How does a protein get hold of a surface made largely of small side chains and exposed backbone, with a few aromatic rings and charges of both signs mixed in? That is the problem posed by this site on tRNA pseudouridine synthase C from Marinobacter, where helices meet a strand and loops. The binder is a 113-residue nanobody. All the structures here, and every gain, loss or tie, are computed rather than measured.

Target sequence: MATHAMTLRIAVPMPQETLPLIYRDDHMVVVDKPANLLVHPSEIDRRETRSAMMILRDQLGQWVWPAHRLDRPTSGLLVFALDRDCARELAMAFQEHRVRKEYLAIVRGHPPLGGIIRHALTVKDDMGSRRNTDAEPQPALTLYHRLAHATADWAADKRYSTSRYALVRCRPATGRRHQLRRHLKHISHPIIGDSSYGKGPHNRAFAEAFGESRLYLHASDLWLNHPVTGAPIALSAPPPDAFLRVAGAFGWGESAMIRHGQAHVTKE

Starting nanobody: QVQLQESGGGLVQPGGSLRLSCAASGTIRDSDVLGWYRQAPGKERELVASIIRKNFTVYAESVEGRFTISRDNVKNTLYLQMNSLKPEDTAMYYCRDYDRDSWGQGTQVTVSS

Folding the sequences together gives this model.
């Protein structure tokens, strides 16, 4: 029990947790969200006391507004506004698909070199709602390119002596809930580490080999117009260490995961 | 960082065998990603084989079934057994500890023809 028979002590400030900042100006901040962190406090998960919003608020000493969301297990670029007017404009830009997004994913199998996944997805409840609906699936579109592939000499699936994996870059053209995770499962190439849509034996093999369990999905690149000035902004988050260790083991060059010419990588 | 030193390279006829060794100056952790890479003249450096722990191995397609990677954590040594060598296996061979960001200086393998 860390909390406390300490009623007579001067409180020593705990070291403040911080998020890596990729971009900051007077109106907006973009962070590199770690895996397994909620974006926003939620009444759905009342036991979770950490969120990116709360960390960043304390880090900057002011209120912040998330402009969009990433799934809890997804890492990478997450945009915050520093005032309500910018929050509204950024939220509209995401809602109206005026923001281009790209992700890196590690998937089971060897998908085609490139492709288009046009597959409508069922509507899922937003946070704060407990109802499922049987509403018509909504159009969803994802483009992808296979950047690299490998065959590991390990028997994750009992039926096979080896296991196939690939690195893909994904561009969702729509923003449905869990879209990349569901689309990649739909083409039989689920993301490694996905507890909802993935393959358990392959997830366990990765966790055993690399010593880390996570969803291998990373919001790597973002293009948007500044909410005040209208100037185009292009941002990249570096590949997580977990991705780089897989790349090392599989012989994938690190340059395959980085768009060439992006200079704005801040690691600490 | 750990310093790595390769040995065991040399000149061999097609169909021959060589065993490369990579000695580390310190303890190799069981969880480290270790690998052998090679670079032929005019080509990019490429992975030949990797191993994590004693049982998670990856091989390049071009060497599958001919090469075997292994590690001895007591001796802090990484091995590459190369059988059925072909002229296209001619290259400088490097060992790497990815987690320590360490490379060896390389050992030349030449398959003569």
């Amino acid at each position: 029990m860390a909390t406390h028979a300490m009623t007579l002590r001067i409180a020593v400030p705990m070291p403040q947790e911080t998020l890596p900042l990729i971009y900051r100006d007077d109106h907006m901040v973009v962070v590199d969200k770690p895996a397994n962190l909620l974006v926003h406090p939620s009444e759905i998960d009342r036991r979770e006391t950490r969120s990116a919003m709360m960390i960043l608020r304390d880090q900057l000493g002011q209120w912040v507004w998330p402009a969009h969301r990433l799934d809890r297990p997804t890492s990478g670029l997450l945009v915050f506004a520093l005032d309500r007017d910018c929050a509204r404009e950024l939220a509209m830009a995401f809602q109206e698909h005026r923001v281009r997004k790209e992700y890196l994913a590690i998937v089971r199998g060897h998908p085609p070199l490139g492709g288009i996944i046009r597959h409508a997805l069922t509507v899922k409840d937003d946070m704060g709602s407990r109802r499922n609906t049987d509403a018509e699936p909504q159009p969803a579109l994802t483009l992808y390119h296979r950047l690299a592939h490998a065959t590991a000499d390990w028997a994750a699936d009992k039926r096979y002596s080896t296991s196939r994996y690939a690195l893909v870059r994904c561009r969702p053209a729509t923003g449905r809930r869990h879209q990349l995770r569901r689309h990649l499962k739909h083409i039989s190439h689920p993301i490694i580490g996905d507890s909802s849509y993935g393959k358990g034996p392959h997830n366990r093999a990765f966790a055993e080999a690399f010593g880390e369990s996570r969803l291998y999905l990373h919001a790597s690149d973002l293009w948007l117009n500044h909410p005040v000035t209208g100037a185009p902004i292009a941002l990249s988050a570096p590949p997580p260490d977990a991705f780089l260790r897989v790349a090392g083991a599989f012989g994938w060059g690190e340059s395959a995961m980085i768009r060439h010419g992006q200079a704005h990588v801040t690691k600490e | 960082q750990v310093q790595l030193q390769e040995s065991g390279g040399g000149l061999v006829q097609p169909g021959g065998s060589l065993r490369l060794s990579c000695a580390a100056s310190g303890t190799i952790r069981d969880s480290d990603v270790l690998g052998w890479y090679r670079q032929a003249p005019g080509k990019e450096r490429e992975l030949v084989a990797s191993i994590i722990r004693k049982n998670f191995t990856v091989y390049a397609e071009s060497v599958e079934g001919r090469f075997t990677i292994s590690r001895d954590n007591v001796k802090n040594t990484l091995y590459l057994q190369m059988n059925s060598l072909k002229p296209e296996d001619t290259a400088m061979y490097y060992c790497r500890d990815y987690d320590r960001d360490s490379w060896g200086q390389g050992t030349q393998v030449t398959v003569s023809s």

Residues are numbered sequentially along each chain, not by an antibody scheme. Each step makes substitutions in the best nanobody so far, called the reference.

## Step 1: I52V

I52, in the binder's CDR2, rests against the target's A209 and F210. For I52V, the predicted binding verdict is unfavorable. Valine keeps A209 but loses F210, probably because it is a carbon too short. The starting design remains the reference.

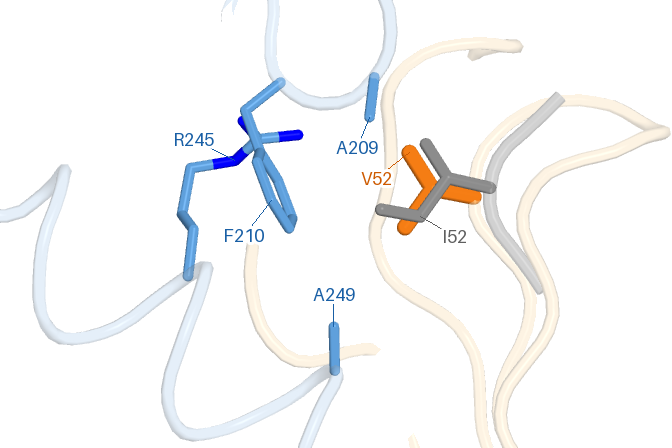
I52V, with the old side chain in gray, the new one in orange, and target residues A209, F210, R245 and A249 in blue. Each close-up shows one of several predicted models, with close polar atoms joined by dashes; a bond that most other predictions lack is treated as absent in the text.

## Step 2: Y59T

The binder's Y59, also in CDR2, lies against D153 in a target loop. In the modelled complex, the Y59T variant binds more favorably than the reference, and it is carried forward.

T59 hydrogen-bonds to D153 through both backbone and side chain. The binder's T57 also settles against D153, while its framework Y37 loses a hydrogen bond to the target's G248 backbone. A compact, branched residue may simply fit beside this loop better than a large ring does.

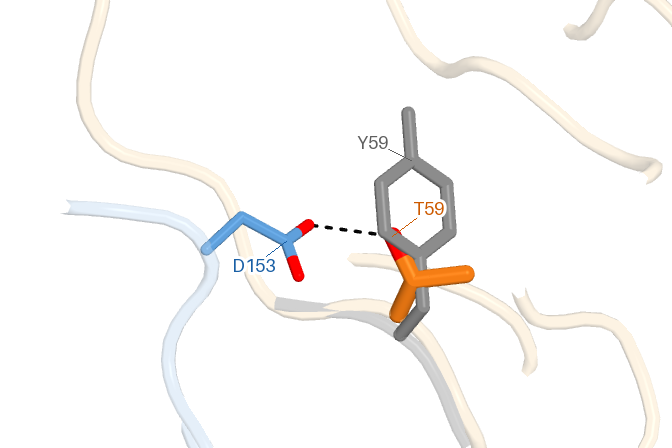
Y59T beside the target's D153.

## Step 3: N55R

N55 in CDR2 has no lasting contact with the target. For the N55R variant, predicted affinity rises, making it the new reference. Arginine forms a salt bridge with the target's E208, so a larger side chain able to carry positive charge may suit this acidic spot.

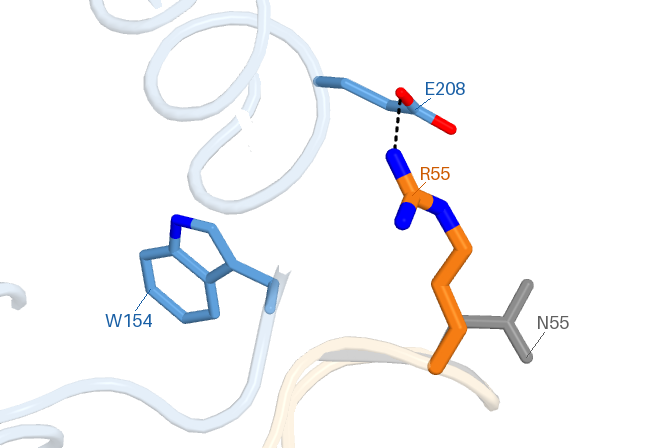
N55R with the target's W154 and E208.

## Step 4: Y98F

Y98 in CDR3 lies across the target's L244, R245 and G248, hydrogen-bonding to E254 and the L244 backbone. Y98F yields a binder expected to grip about as firmly as the reference. Phenylalanine gives up the hydrogen bonds but keeps the packing, which suggests that the ring matters more than the hydroxyl. The reference keeps Y98.

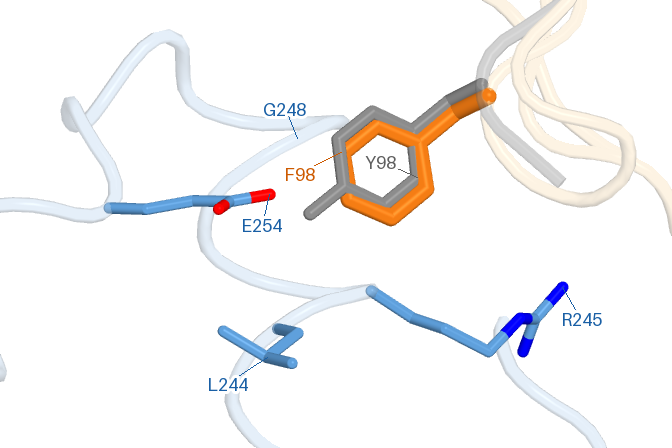
Y98F among the target's L244, R245, G248 and E254.

## Step 5: R55S

The binder's R55 pairs with the target's E208. Compared with the reference, the binder carrying R55S shows a loss of predicted affinity. Serine makes no stable contact, plausibly because it is both short and uncharged. R55 stays.

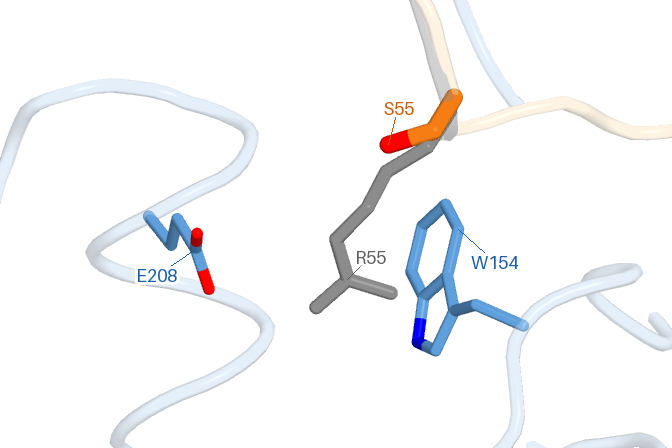
R55S near the target's W154 and E208.

## Step 6: V33I/R53K

V33 in CDR1 touches the target's A249, and R53 in CDR2 hydrogen-bonds to the target's E208 backbone. The computed verdict on V33I/R53K is favorable, and both substitutions join the reference.

K53 keeps the same hydrogen bond, while I33 reaches the target's F210 and R245 as well as A249. Fuller packing is an appealing explanation, but neither substitution is tested alone, so the credit belongs to the pair.

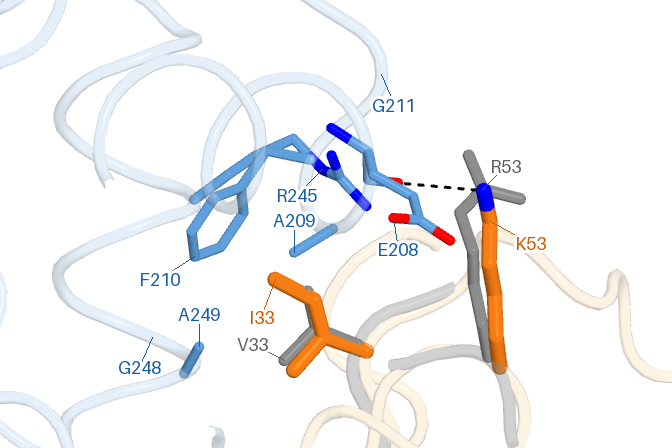
V33I/R53K with target residues including E208, F210, R245 and A249.

## Step 7: F56V

The ring of F56 in CDR2 nestles against the target's W154, E208 and A209. In the modelled complex, the F56V variant binds far less favorably than the reference, and it is set aside.

Valine touches only the target's D153, and its neighbors rearrange. The binder's T57 and T59 each lose hydrogen bonding to D153, and its V58 leaves the target's A152. New contacts, from binder R55 to target W154 and from binder T57 to target A249, evidently fail to compensate. The ring probably both supplies contact surface and positions CDR2.

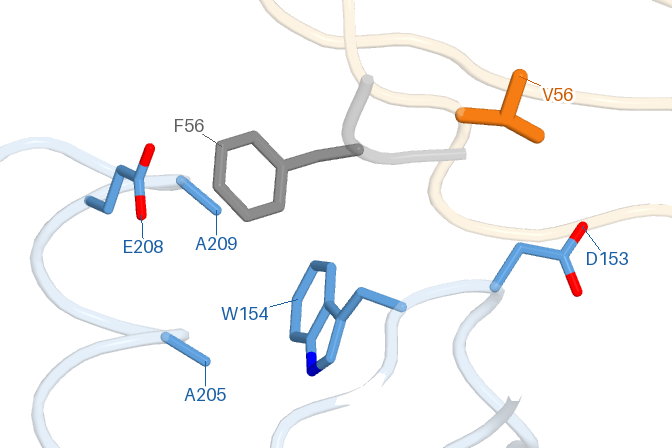
F56V with the target's D153, W154, A205, E208 and A209.

## Step 8: Y98D

This substitution replaces the CDR3 ring that covers the target's L244, R245 and G248 and bonds to its E254. For the Y98D variant, predicted affinity falls. Aspartate only grazes G248. Lost packing is the likely cause, and a negative charge near E254 may add to the cost. Y98 is retained.

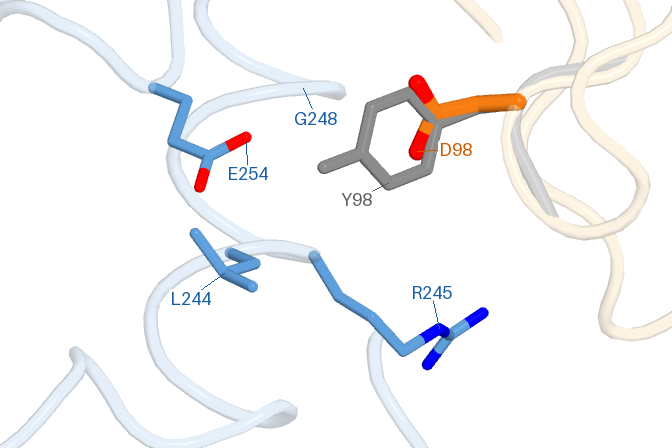
Y98D with the target's L244, R245, G248 and E254.

## Step 9: R55H

Histidine now replaces the binder's R55, the salt-bridge partner of the target's E208. R55H yields a binder predicted to hold on about as firmly as the reference, which stays unchanged.

H55 has no persistent target contact, and the binder's Y98 loses its hydrogen bond to the target's E254. The contacts do not explain why histidine matches arginine when serine and asparagine fall short, but the salt bridge itself appears dispensable.

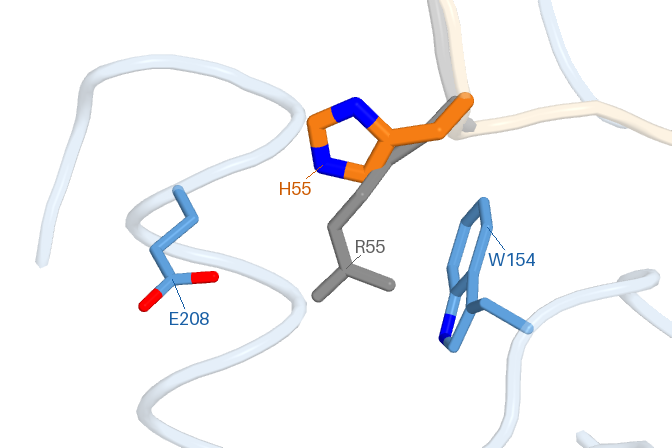
R55H alongside the target's W154 and E208.

## Step 10: Y98M/D99I

In CDR3, Y98 covers the target's L244, R245 and G248, while D99 forms a salt bridge with that same R245. Against the reference, the binder carrying Y98M/D99I shows a loss of computed affinity and is not kept.

M98 touches only G248, and I99 leans on R245 without pairing with its charge. The binder's S31 also loses its backbone hydrogen bond to R245. The missing ring, the missing charge or both could be responsible.

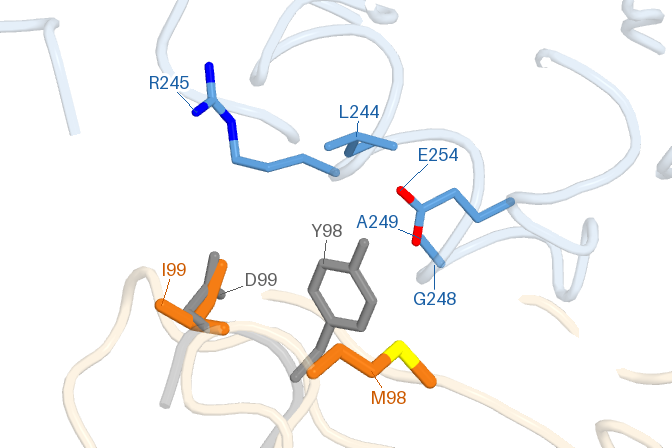
Y98M/D99I with the target's L244, R245, G248, A249 and E254.

## Step 11: S31N/D99G

S31 in CDR1 and D99 in CDR3 both engage the target's R245, by a backbone hydrogen bond and a salt bridge respectively. For S31N/D99G, the predicted verdict is unfavorable, so the reference stands.

Neither new residue holds a target contact, and the binder's Y98 loses its bond to the target's E254. Releasing R245 is a likely cost, though the effects of the two substitutions cannot be separated.

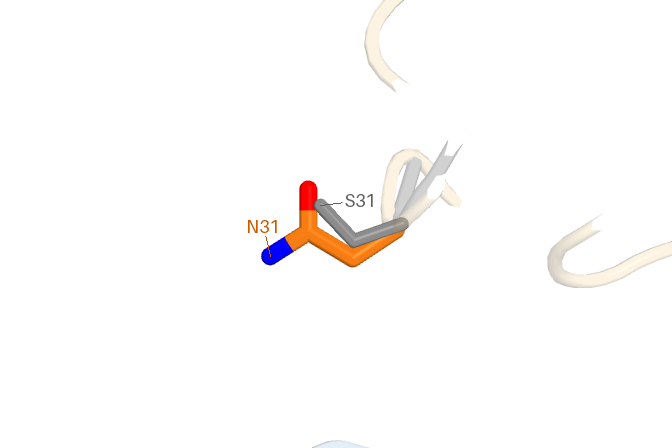
S31N, with no target residue close enough to be drawn.

## Step 12: T59V

The binder's T59 hydrogen-bonds to the target's D153, and valine has nearly the same shape without the hydroxyl. In the modelled complex, T59V binds about as favorably as the reference. V59 has no stable target contact, so the earlier gain here may owe more to replacing tyrosine with a small branched residue than to hydrogen bonding. T59 stays.

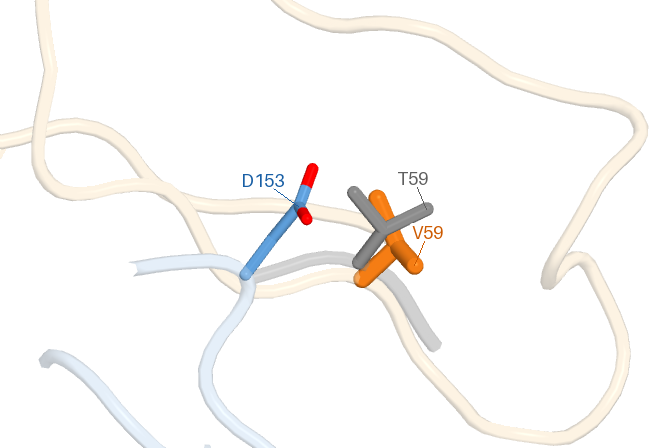
T59V next to the target's D153.

## Step 13: F56L

Leucine replaces the CDR2 ring that meets the target's W154, E208 and A209. For the F56L variant, predicted affinity falls sharply, and F56 is retained.

L56 still touches W154 and A209 but misses E208. The binder also loses R55's salt bridge to E208 and Y98's bond to the target's E254. Together with the valine result, this suggests that the site needs the breadth of a flat ring as well as hydrophobicity.

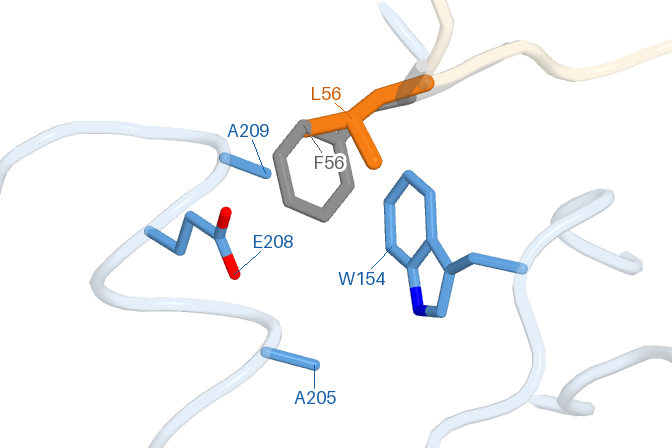
F56L among the target's W154, A205, E208 and A209.

## Step 14: Y98F

Y98F returns, now in a binder carrying I33 and K53, where Y98 has the same packing and hydrogen bonds as before. It yields a binder expected to grip about as firmly as the reference. The ring again covers the target's L244, R245 and G248 without hydrogen bonds, further evidence that the hydroxyl is optional. The reference is unchanged.

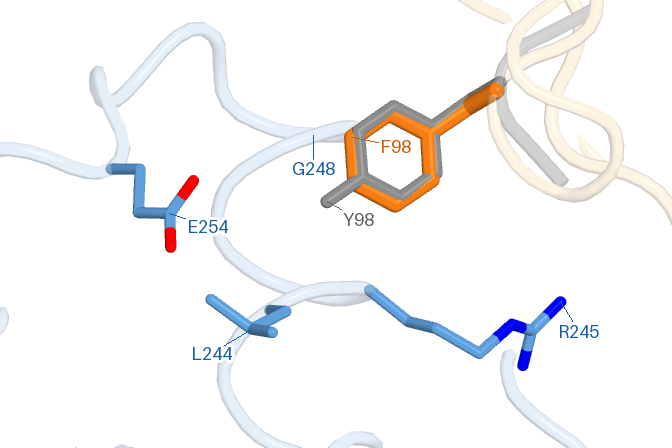
Y98F beside the target's L244, R245, G248 and E254.

## Step 15: Y98W

Y98W enlarges the CDR3 ring that rests on the target's L244, R245 and G248. Compared with the reference, this binder shows essentially no change in predicted affinity. Tryptophan keeps that packing and drops the hydrogen bonds, so the patch seems to accept aromatics of different sizes. Y98 stays.

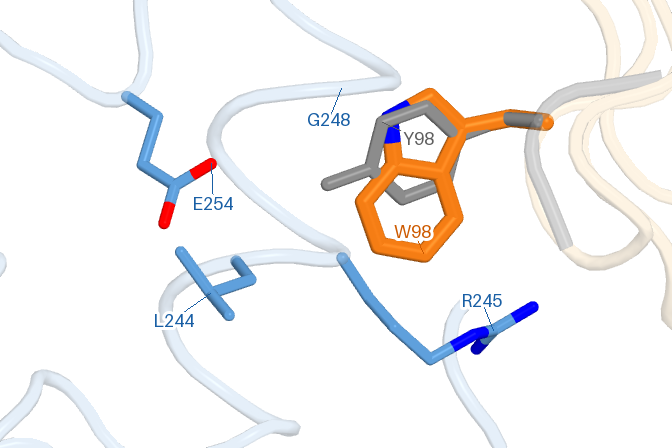
Y98W with the target's L244, R245, G248 and E254.

## Step 16: S50G

S50 in CDR2 sits against the target's A249 and hydrogen-bonds to its backbone. The computed verdict on S50G is strongly unfavorable, and S50 is kept.

Glycine scarcely reaches A249, although the binder's I52 now touches it. Removing the serine side chain probably leaves a gap and an unpartnered backbone group, and glycine's flexibility may also loosen CDR2.

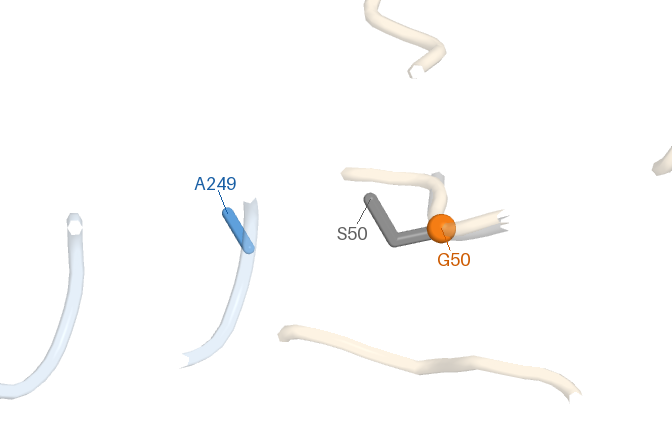
S50G beside the target's A249.

## What this target wants

The best design is the one from step 6, carrying V33I/R53K/N55R/Y59T. It is predicted to bind far better than the start, and its interface is modelled with confidence.

Final nanobody: QVQLQESGGGLVQPGGSLRLSCAASGTIRDSDILGWYRQAPGKERELVASIIKKRFTVTAESVEGRFTISRDNVKNTLYLQMNSLKPEDTAMYYCRDYDRDSWGQGTQVTVSS

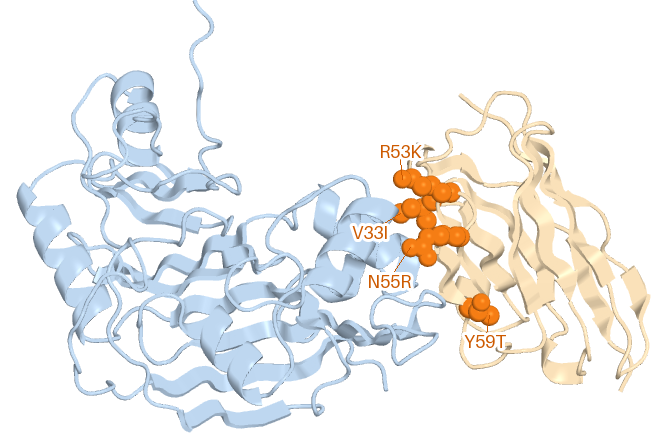
The whole final complex, with the target in pale blue, the binder in pale orange and the side chains that differ from the start as orange spheres.

The predictions put the most weight on CDR2. They favor phenylalanine at binder position 56, against the target's W154, E208 and A209, and serine at 50, bonded to the target's A249 backbone. They prefer isoleucine to valine at binder position 52, and favor I33 with K53 as a pair. Binder position 59 does well with a small branched residue, threonine or valine, and 55 with arginine or histidine.

In CDR3, the predictions favor an aromatic at 98, whether tyrosine, phenylalanine or tryptophan. They also support keeping the binder's S31 and D99 around the target's R245, though that evidence comes only from paired substitutions.

Above all, they argue against valine or leucine at binder position 56 and glycine at 50, followed by aspartate at 98 and serine at 55. Side-chain hydrogen bonds at 59 and 98 appear optional, provided the residue has a suitable shape.